# Reshaping a nanobody against a bacterial cold-shock domain

The starting design is a nanobody with no reliably predicted way of sitting on its target, a bacterial CSD (cold-shock domain) containing protein. All structures and binding outcomes here are computed, not measured.

Target sequence: MPPRAAGTVRWFDGSRGYGYIRSENGQEIFVHYTSIMGGGIQNLHEGDRVEFALEETVRGLQATQVVRLN

Starting nanobody: ELQLVESGGGLVQAGGSLTVSCAASGFTLSKYNAGWSRQAPGKERELVAMILPSGKTFYADTVEGRFTISRDNAKNTLYLQMNSLKPEDTAMYYCVAFPPLDELLPEDGDDYWGQGTQVTVSG

Co-folded model of the target and the binder:
Amino acid sequence: MPPRAAGTVRWFDGSRGYGYIRSENGQEIFVHYTSIMGGGIQNLHEGDRVEFALEETVRGLQATQVVRLN
Amino acid sequence: ELQLVESGGGLVQAGGSLTVSCAASGFTLSKYNAGWSRQAPGKERELVAMILPSGKTFYADTVEGRFTISRDNAKNTLYLQMNSLKPEDTAMYYCVAFPPLDELLPEDGDDYWGQGTQVTVSG
Repeated sequence: MPPRAAGTVRWFDGSRGYGYIRSENGQEIFVHYTSIMGGGIQNLHEGDRVEFALEETVRGLQATQVVRLN
Repeated sequence: ELQLVESGGGLVQAGGSLTVSCAASGFTLSKYNAGWSRQAPGKERELVAMILPSGKTFYADTVEGRFTISRDNAKNTLYLQMNSLKPEDTAMYYCVAFPPLDELLPEDGDDYWGQGTQVTVSG
């Protein structure tokens, strides 16, 4: 089973509901509000620490089941 | 010729209700992640309510239980029913349509935005 990854939000555009996480290993990972735990439309902010599962899609890596750690 | 046109904004008393609507032309609204973004004075714009092509809906925590988004596919029109309005809901409300994730990344796709309709809640 793939483990969960951790990272820091690089930026998040709250008006469009997406952004990027920089993982601890240096990868830039796309995140959309539909993948942030907590139900409804959830926002992230630059510098938020997050934990997430990685999903390979036709478009590349995407964060899923994203949880804000702090 | 592609357009989103909002209507229905206005002044309403706190506790009141208002429906805003958005007519889309030149494209099929139900193929997009469609919804409403708002910008209050002195604040950044925020997504308020979204409806996906599947019909699944998402709401910001601040409006959950008070606002209802709906889509009339035959009229190519989006609605936001706003109940129990609060002064904090005062904002310019923009109709938005974003490409679905499975077709294009949102940052690279053709986003559609309306010009906005003002909702002012007094009280």

Residues are numbered sequentially along each chain, not by an antibody scheme. Mutations are always in the nanobody. Each design is built on the baseline, the best design so far, and its mutations carry forward only if it ranks higher.

## The CDR3 loop

What do the conservative CDR3 mutations p.Leu101Ile and p.Glu107Asp do? The design ranks about level with the baseline. Moving a branch point and shortening an acidic side chain leave the pose unresolved.

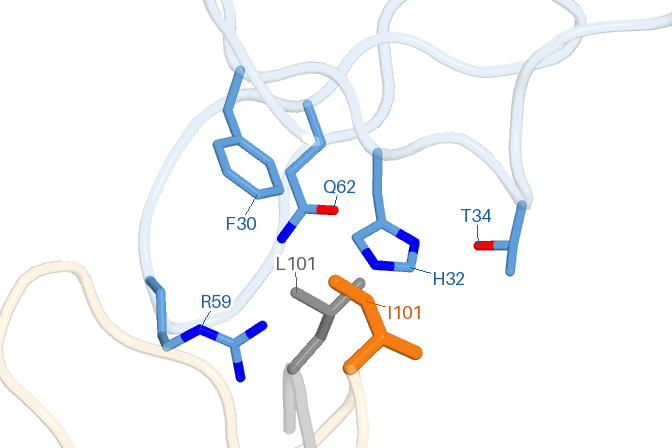
The p.Leu101Ile site near target Phe30, His32 and Thr34, with the old side chain gray, the new one orange and target residues blue. Only one of the repeated predictions is pictured each time, with dashes for its possible hydrogen bonds; some don't hold up in repeat predictions, and the text doesn't count them.

What if CDR3 becomes less acidic through p.Asp102Asn and p.Asp111Arg? It scores below the baseline. One charge is neutralized and another reversed, but there is no dependable pose to show which matters.

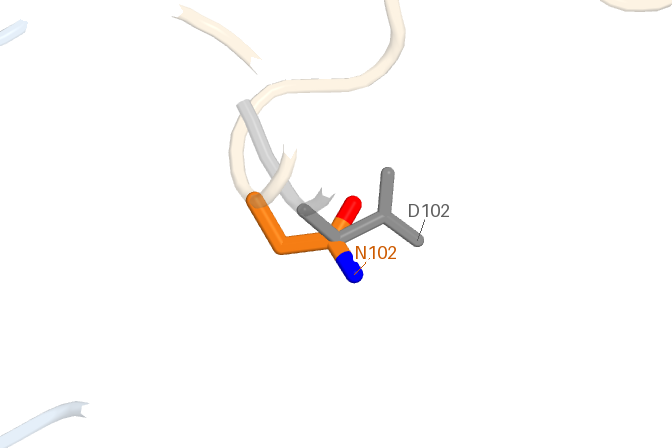
The p.Asp102Asn site, with no target residue near enough to draw.

How does CDR3 take p.Phe98Ile, p.Glu103Thr and p.Glu107Pro? The design ranks lower. The loop loses a ring and two charges and gains a backbone constraint, while its placement stays uncertain.

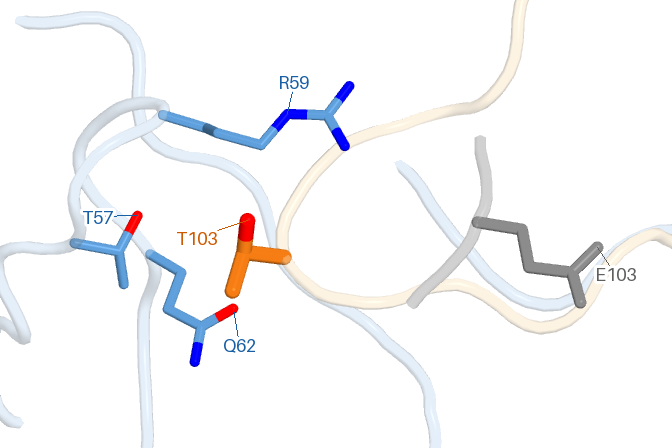
The p.Glu103Thr site with target Thr57, Arg59 and Gln62, the old nanobody overlaid on the new pose.

What follows from p.Leu104Ile and p.Glu107Phe in the same loop? The ranking is essentially unchanged. A pose does emerge, with Ile104 against target Phe30 and Phe107 against target Tyr18. Exposed rings are natural partners for nonpolar side chains, yet these contacts bring no predicted advantage, and neither mutation is kept.

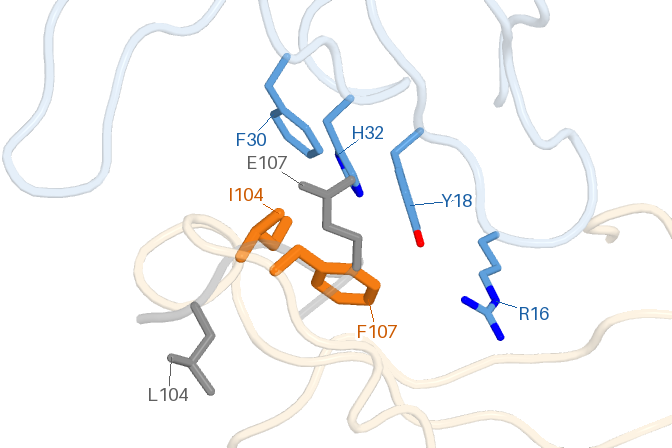
The p.Leu104Ile and p.Glu107Phe sites with target Tyr18 and Phe30, the old nanobody overlaid on the new pose.

## Side chains and backbone in CDR2 and CDR3

What happens when p.Phe58Leu replaces a ring in CDR2? The modelled interaction gets weaker. Leucine is smaller and still nonpolar, but neither version is placed well enough for contacts to explain the loss.

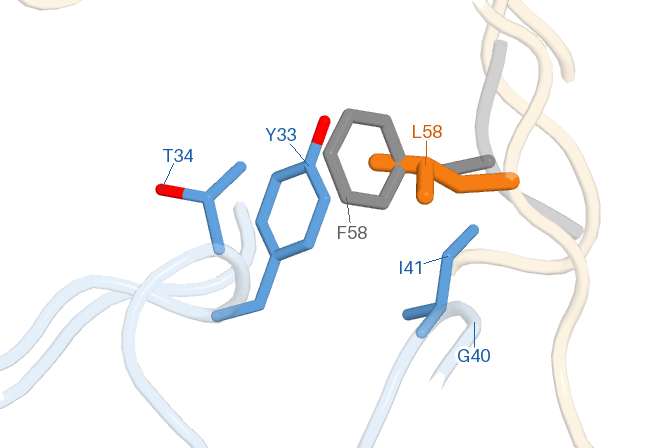
The p.Phe58Leu site with target Tyr33, Thr34, Gly40 and Ile41.

How do p.Phe98Tyr and p.Leu101Ile fare together in CDR3? They come out behind in the prediction. With the pose still unsettled, neither the added hydroxyl nor the shifted branch can be singled out.

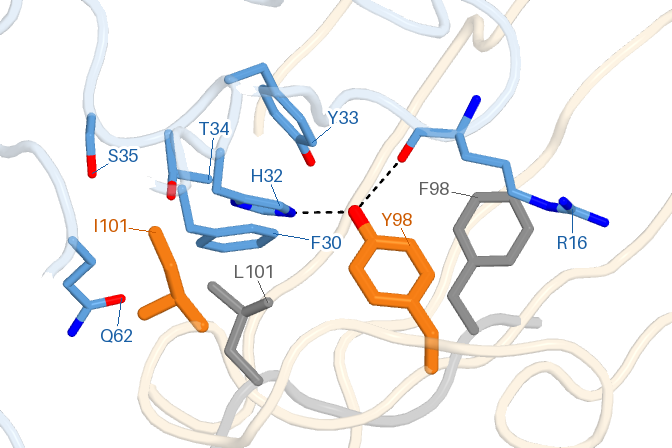
The p.Phe98Tyr and p.Leu101Ile sites with target Arg16, Phe30 and His32.

What does p.Asp111Thr do alone in CDR3? The design ranks lower, again without a clear pose. Both designs that replace Asp111 have fallen behind, which suggests that its negative charge is useful.

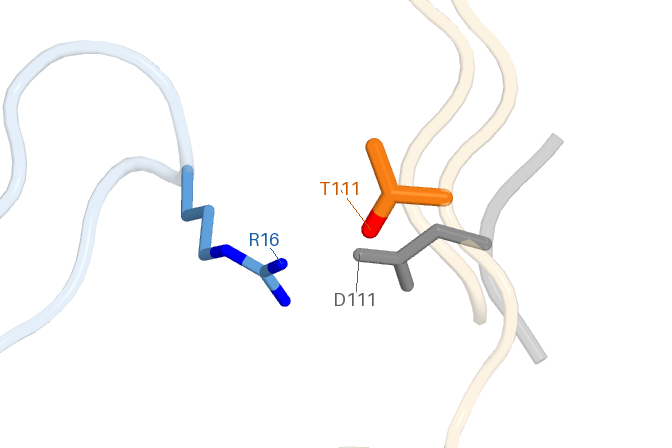
The p.Asp111Thr site with target Arg16.

What if p.Leu101Ile is paired with p.Pro106Gly in CDR3? This design scores above the baseline and replaces it. The nanobody now has a defined pose, with Ile101 resting on target Phe30 and His32, and Gly106 grazing target Arg59.

Exchanging rigid proline for flexible glycine may let the loop settle against those rings. Ile101 brought no gain in its earlier pairings, which points toward Gly106 or the combination, but glycine is not tested alone.

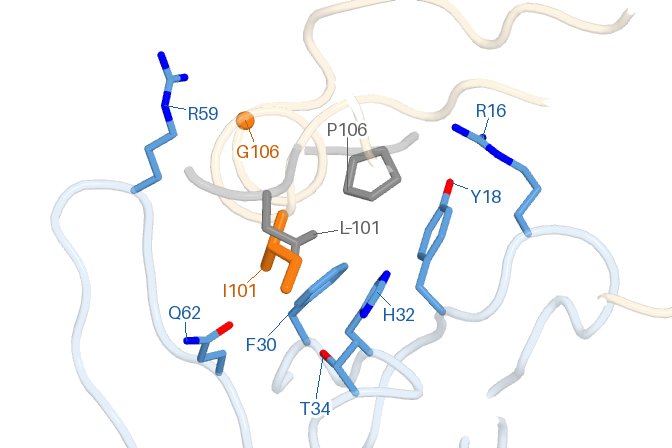
The p.Leu101Ile and p.Pro106Gly sites with target Phe30, His32 and Arg59.

What comes of removing two rings, with p.Phe58Asn in CDR2 and p.Phe98Leu in CDR3? The modelled interaction gets stronger, and both mutations carry forward. Phe58 lay against target Tyr33, Thr34, Gly40 and Ile41. Asn58 gives up the threonine contact, keeps the others and hydrogen-bonds to target Tyr33. Leu98 meets target Arg16, as Phe98 did.

The framework also engages: nanobody Ser37 hydrogen-bonds to the backbone of target Ser15, nanobody Arg45 leans on that same serine, and nanobody Leu47 forms a backbone hydrogen bond with target Gly14. Meanwhile, nanobody Leu52 leaves target Thr34, and nanobody Asp102 loses its backbone hydrogen bond to target Arg59. The smaller side chains may allow the nanobody to reseat, though their contributions cannot be separated.

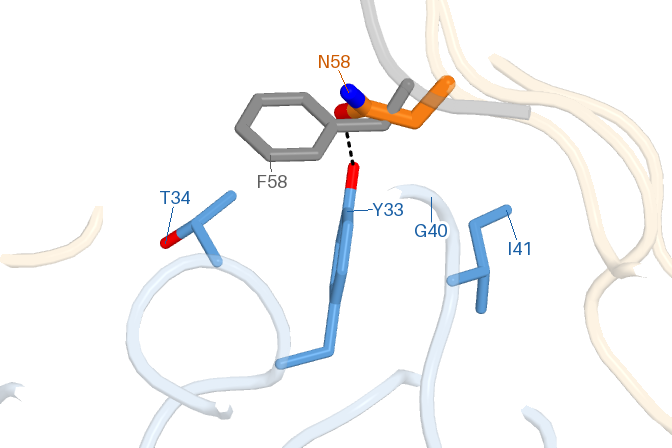
The p.Phe58Asn site with target Tyr33, Thr34, Gly40 and Ile41.

## The target's aromatic face

How does CDR3 respond to p.Ile101Pro and p.Leu105Phe? The design ranks lower. Pro101 keeps target His32 but loses target Phe30. Phe105 retains leucine's contacts with target Phe30 and Arg59 and extends to target Gly60, Leu61 and Gln62.

Target Arg59 regains the backbone hydrogen bond from nanobody Asp102 but loses its salt bridge with nanobody Asp108. The wider contact apparently fails to repay the lost packing and charge pairing.

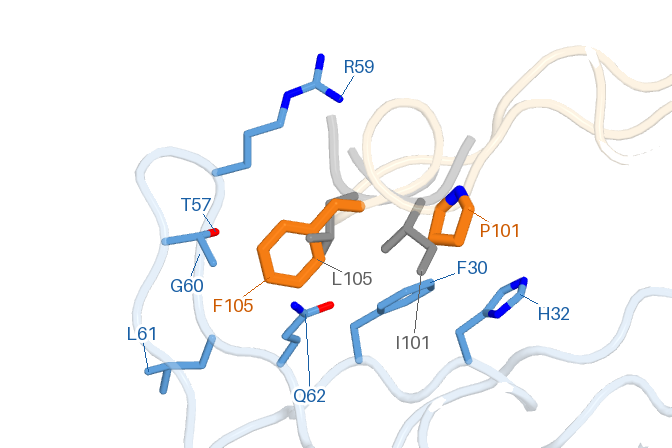
The p.Ile101Pro and p.Leu105Phe sites with target Phe30, His32, Arg59 and Gln62.

What is the effect of p.Asn58Lys and p.Tyr59Met in CDR2? The pair comes out behind in the prediction. Lys58 keeps asparagine's packing but lacks its hydrogen bond to target Tyr33. Met59 preserves the backbone hydrogen bond with target Ile41, which needs no particular side chain.

Nanobody Asp61 gains a hydrogen bond to target Gln42, but framework Ser37 loses its bond to target Ser15, and framework Trp113 leaves target Arg16. Together, the losses plausibly outweigh the gain.

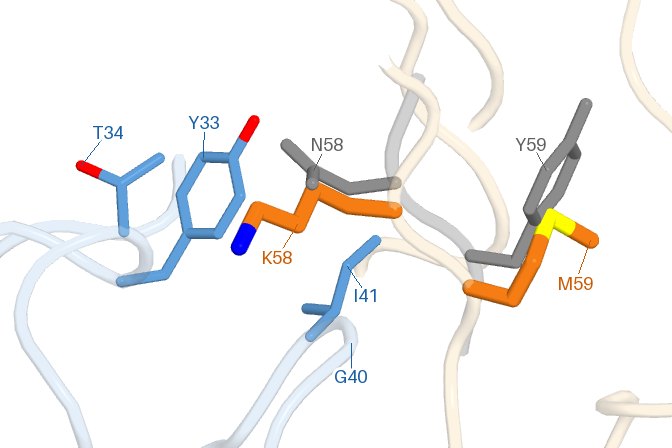
The p.Asn58Lys and p.Tyr59Met sites with target Tyr33, Gly40 and Ile41.

Where does p.Leu98Tyr in CDR3 leave the design? It scores about the same, so Leu98 stays. Tyrosine keeps the contact with target Arg16, reaches target Tyr18 and His32, and hydrogen-bonds to that histidine and the arginine's backbone.

Nanobody Asp111 also meets target Arg16, and nanobody Asp102 regains its backbone bond to target Arg59. However, the salt bridge from nanobody Asp108 to target Arg59 disappears, which may cancel these gains.

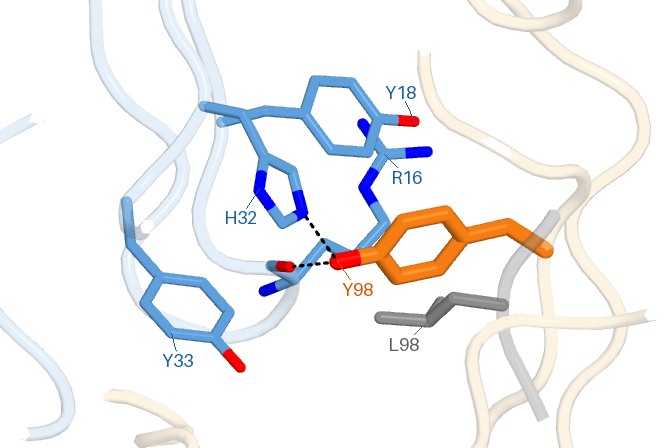
The p.Leu98Tyr site with target Arg16, Tyr18, His32 and Tyr33.

What about p.Asn58Lys in CDR2 with p.Gly106Pro in CDR3? The modelled interaction gets far weaker. Asn58 had hydrogen-bonded to target Tyr33 and Gly106 had brushed target Arg59, but now no reliable pose remains. Since Lys58 allowed a pose earlier, proline's backbone constraint is the likelier cause, though it is not isolated.

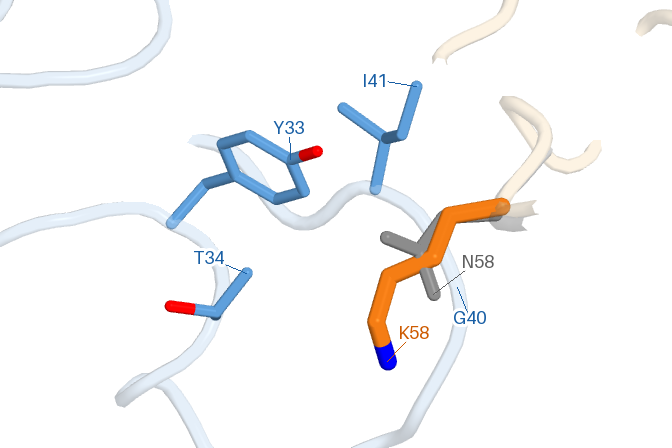
The p.Asn58Lys site with target Tyr33, Thr34, Gly40 and Ile41.

What happens with three new rings, p.Met50Phe in CDR2 and p.Asp102Trp and p.Gly106Tyr in CDR3? The design scores far below the baseline. Met50 had rested on target Tyr33, while Asp102 and Gly106 only skimmed target Arg59. The pose now becomes uncertain, perhaps through crowding, lost charge or reduced loop flexibility.

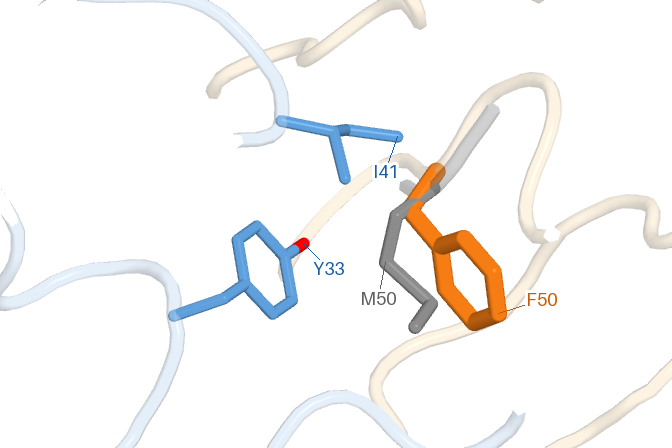
The p.Met50Phe site with target Tyr33 and Ile41.

How do the CDR3 mutations p.Ile101Pro and p.Glu103Thr compare with the baseline? They rank lower. Pro101 retains target Phe30 and His32 this time, and Thr103 just reaches target Arg59, whereas Glu103 had no steady partner.

The losses fall on their neighbors: nanobody Leu104 leaves target Tyr18 and Phe30, and nanobody Leu105 also leaves that phenylalanine. A changed loop shape probably pulls the leucines off the aromatic patch.

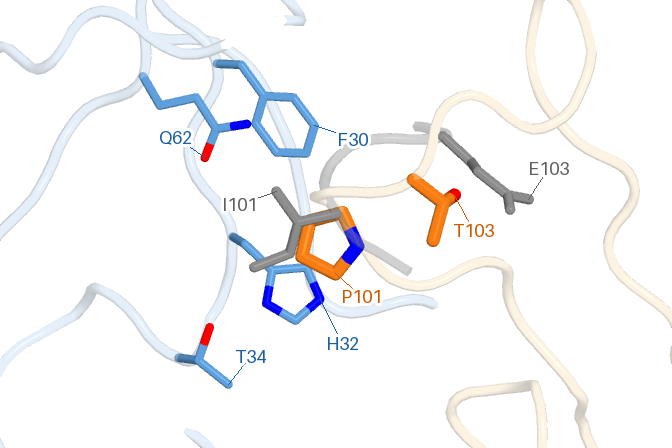
The p.Ile101Pro and p.Glu103Thr sites with target Phe30, His32, Thr34 and Gln62.

## Around target Arg59 and Tyr33

What results from p.Pro53Thr in CDR2 with p.Glu107Gly and p.Asp108Glu in CDR3? The design comes out far ahead in the prediction and becomes the baseline. Positions 53 and 107 have no steady target contact before or after, and Glu108 forms a salt bridge with target Arg59 just as Asp108 did.

The contacts therefore do not explain so large a gain. Freer backbones or glutamate's longer reach might help, but no single mutation can take the credit.

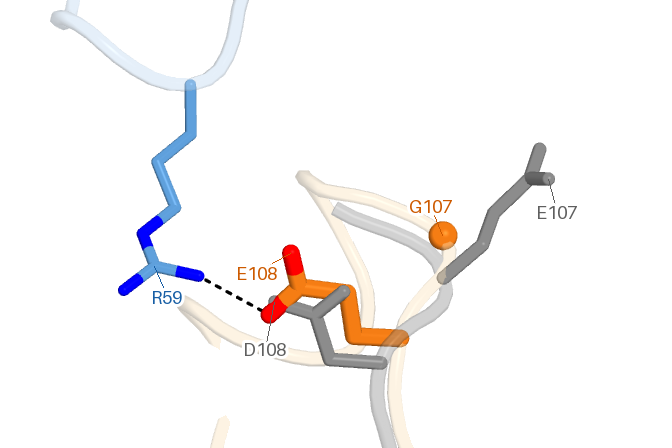
The p.Glu107Gly and p.Asp108Glu sites with target Arg59.

What does introducing a charge into CDR2 with p.Met50Glu do? The design ranks higher, and the mutation is kept. Glu50 lies against target Tyr33 as methionine did and adds a hydrogen bond to it. Glutamate has a similar reach but ends in a good acceptor for a tyrosine hydroxyl, which likely explains the gain.

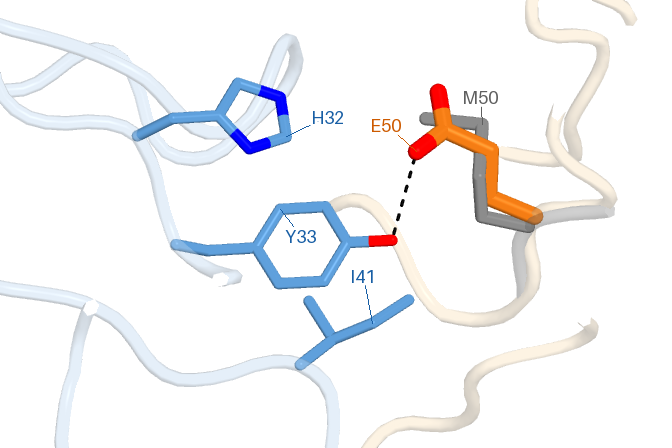
The p.Met50Glu site with target His32, Tyr33 and Ile41.

And p.Glu50Trp at the same position? The modelled interaction gets much weaker. The packing and hydrogen bond to target Tyr33 give way to an unresolved pose. Tryptophan is probably too bulky here, a reading consistent with the earlier design containing Phe50.

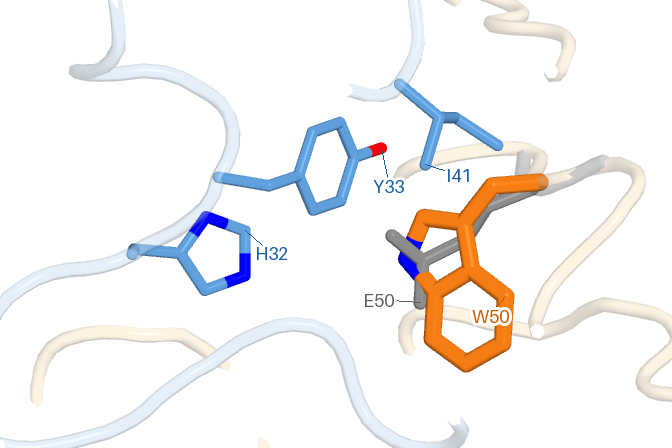
The p.Glu50Trp site with target His32, Tyr33 and Ile41.

How do p.Ile101Tyr and p.Asp102Glu fare in CDR3? They score below the baseline. Tyr101 touches target Phe30 and His32, as isoleucine does. In this baseline Asp102 forms a salt bridge with target Arg59, whereas Glu102 makes only a backbone hydrogen bond to it. The lost charge pair may be responsible, although the larger side chain at 101 could also contribute.

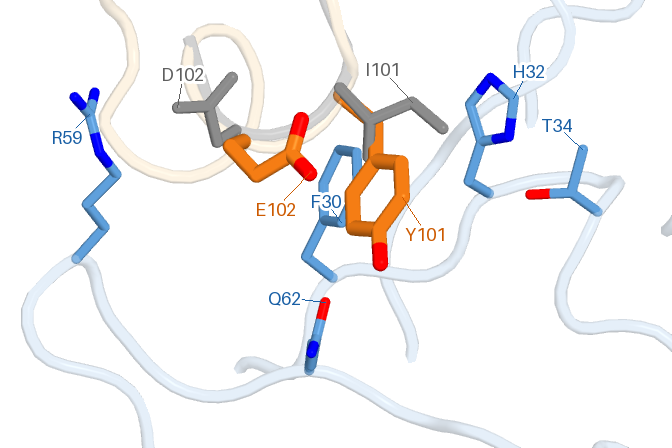
The p.Ile101Tyr and p.Asp102Glu sites with target Phe30, His32 and Arg59.

## The whole interface

The best design carries p.Met50Glu, p.Pro53Thr, p.Phe58Asn, p.Phe98Leu, p.Leu101Ile, p.Pro106Gly, p.Glu107Gly and p.Asp108Glu. It ranks far higher than the start, and its interface is predicted with confidence.

Final nanobody: ELQLVESGGGLVQAGGSLTVSCAASGFTLSKYNAGWSRQAPGKERELVAEILTSGKTNYADTVEGRFTISRDNAKNTLYLQMNSLKPEDTAMYYCVALPPIDELLGGEGDDYWGQGTQVTVSG

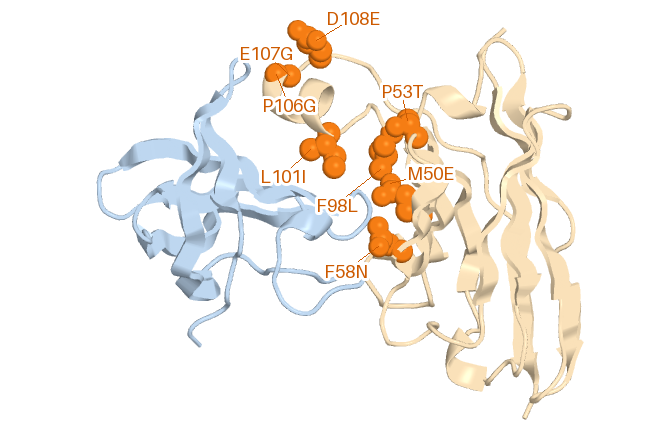
The final complex, with the target pale blue, the nanobody pale orange and side chains that differ from the start as orange spheres.

The predictions favor aliphatic CDR3 side chains on the target's aromatic patch: Ile101 on target Phe30 and His32, Leu104 on target Tyr18 and Phe30, and Leu105 on target Phe30 and the stretch around target Arg59. Acidic residues pair with the nearby arginines, nanobody Asp102 and Glu108 with target Arg59, and nanobody Asp111 with target Arg16. Against the latter, leucine at nanobody position 98 does about as well as tyrosine.

In CDR2, they favor modest polar side chains, Glu50 and Asn58, that both pack against target Tyr33 and hydrogen-bond to it. Nanobody Leu47 and Tyr59 add backbone bonds to target Gly14 and Ile41 respectively, while framework Ser37, Arg45 and Trp113 gather around target Ser15 and Arg16.

They disfavor large rings at nanobody position 50, replacing Asp111, and combinations that put proline at 101 or displace glycine from 106. Extra contacts bring no predicted gain in the designs that also give up a salt bridge to target Arg59.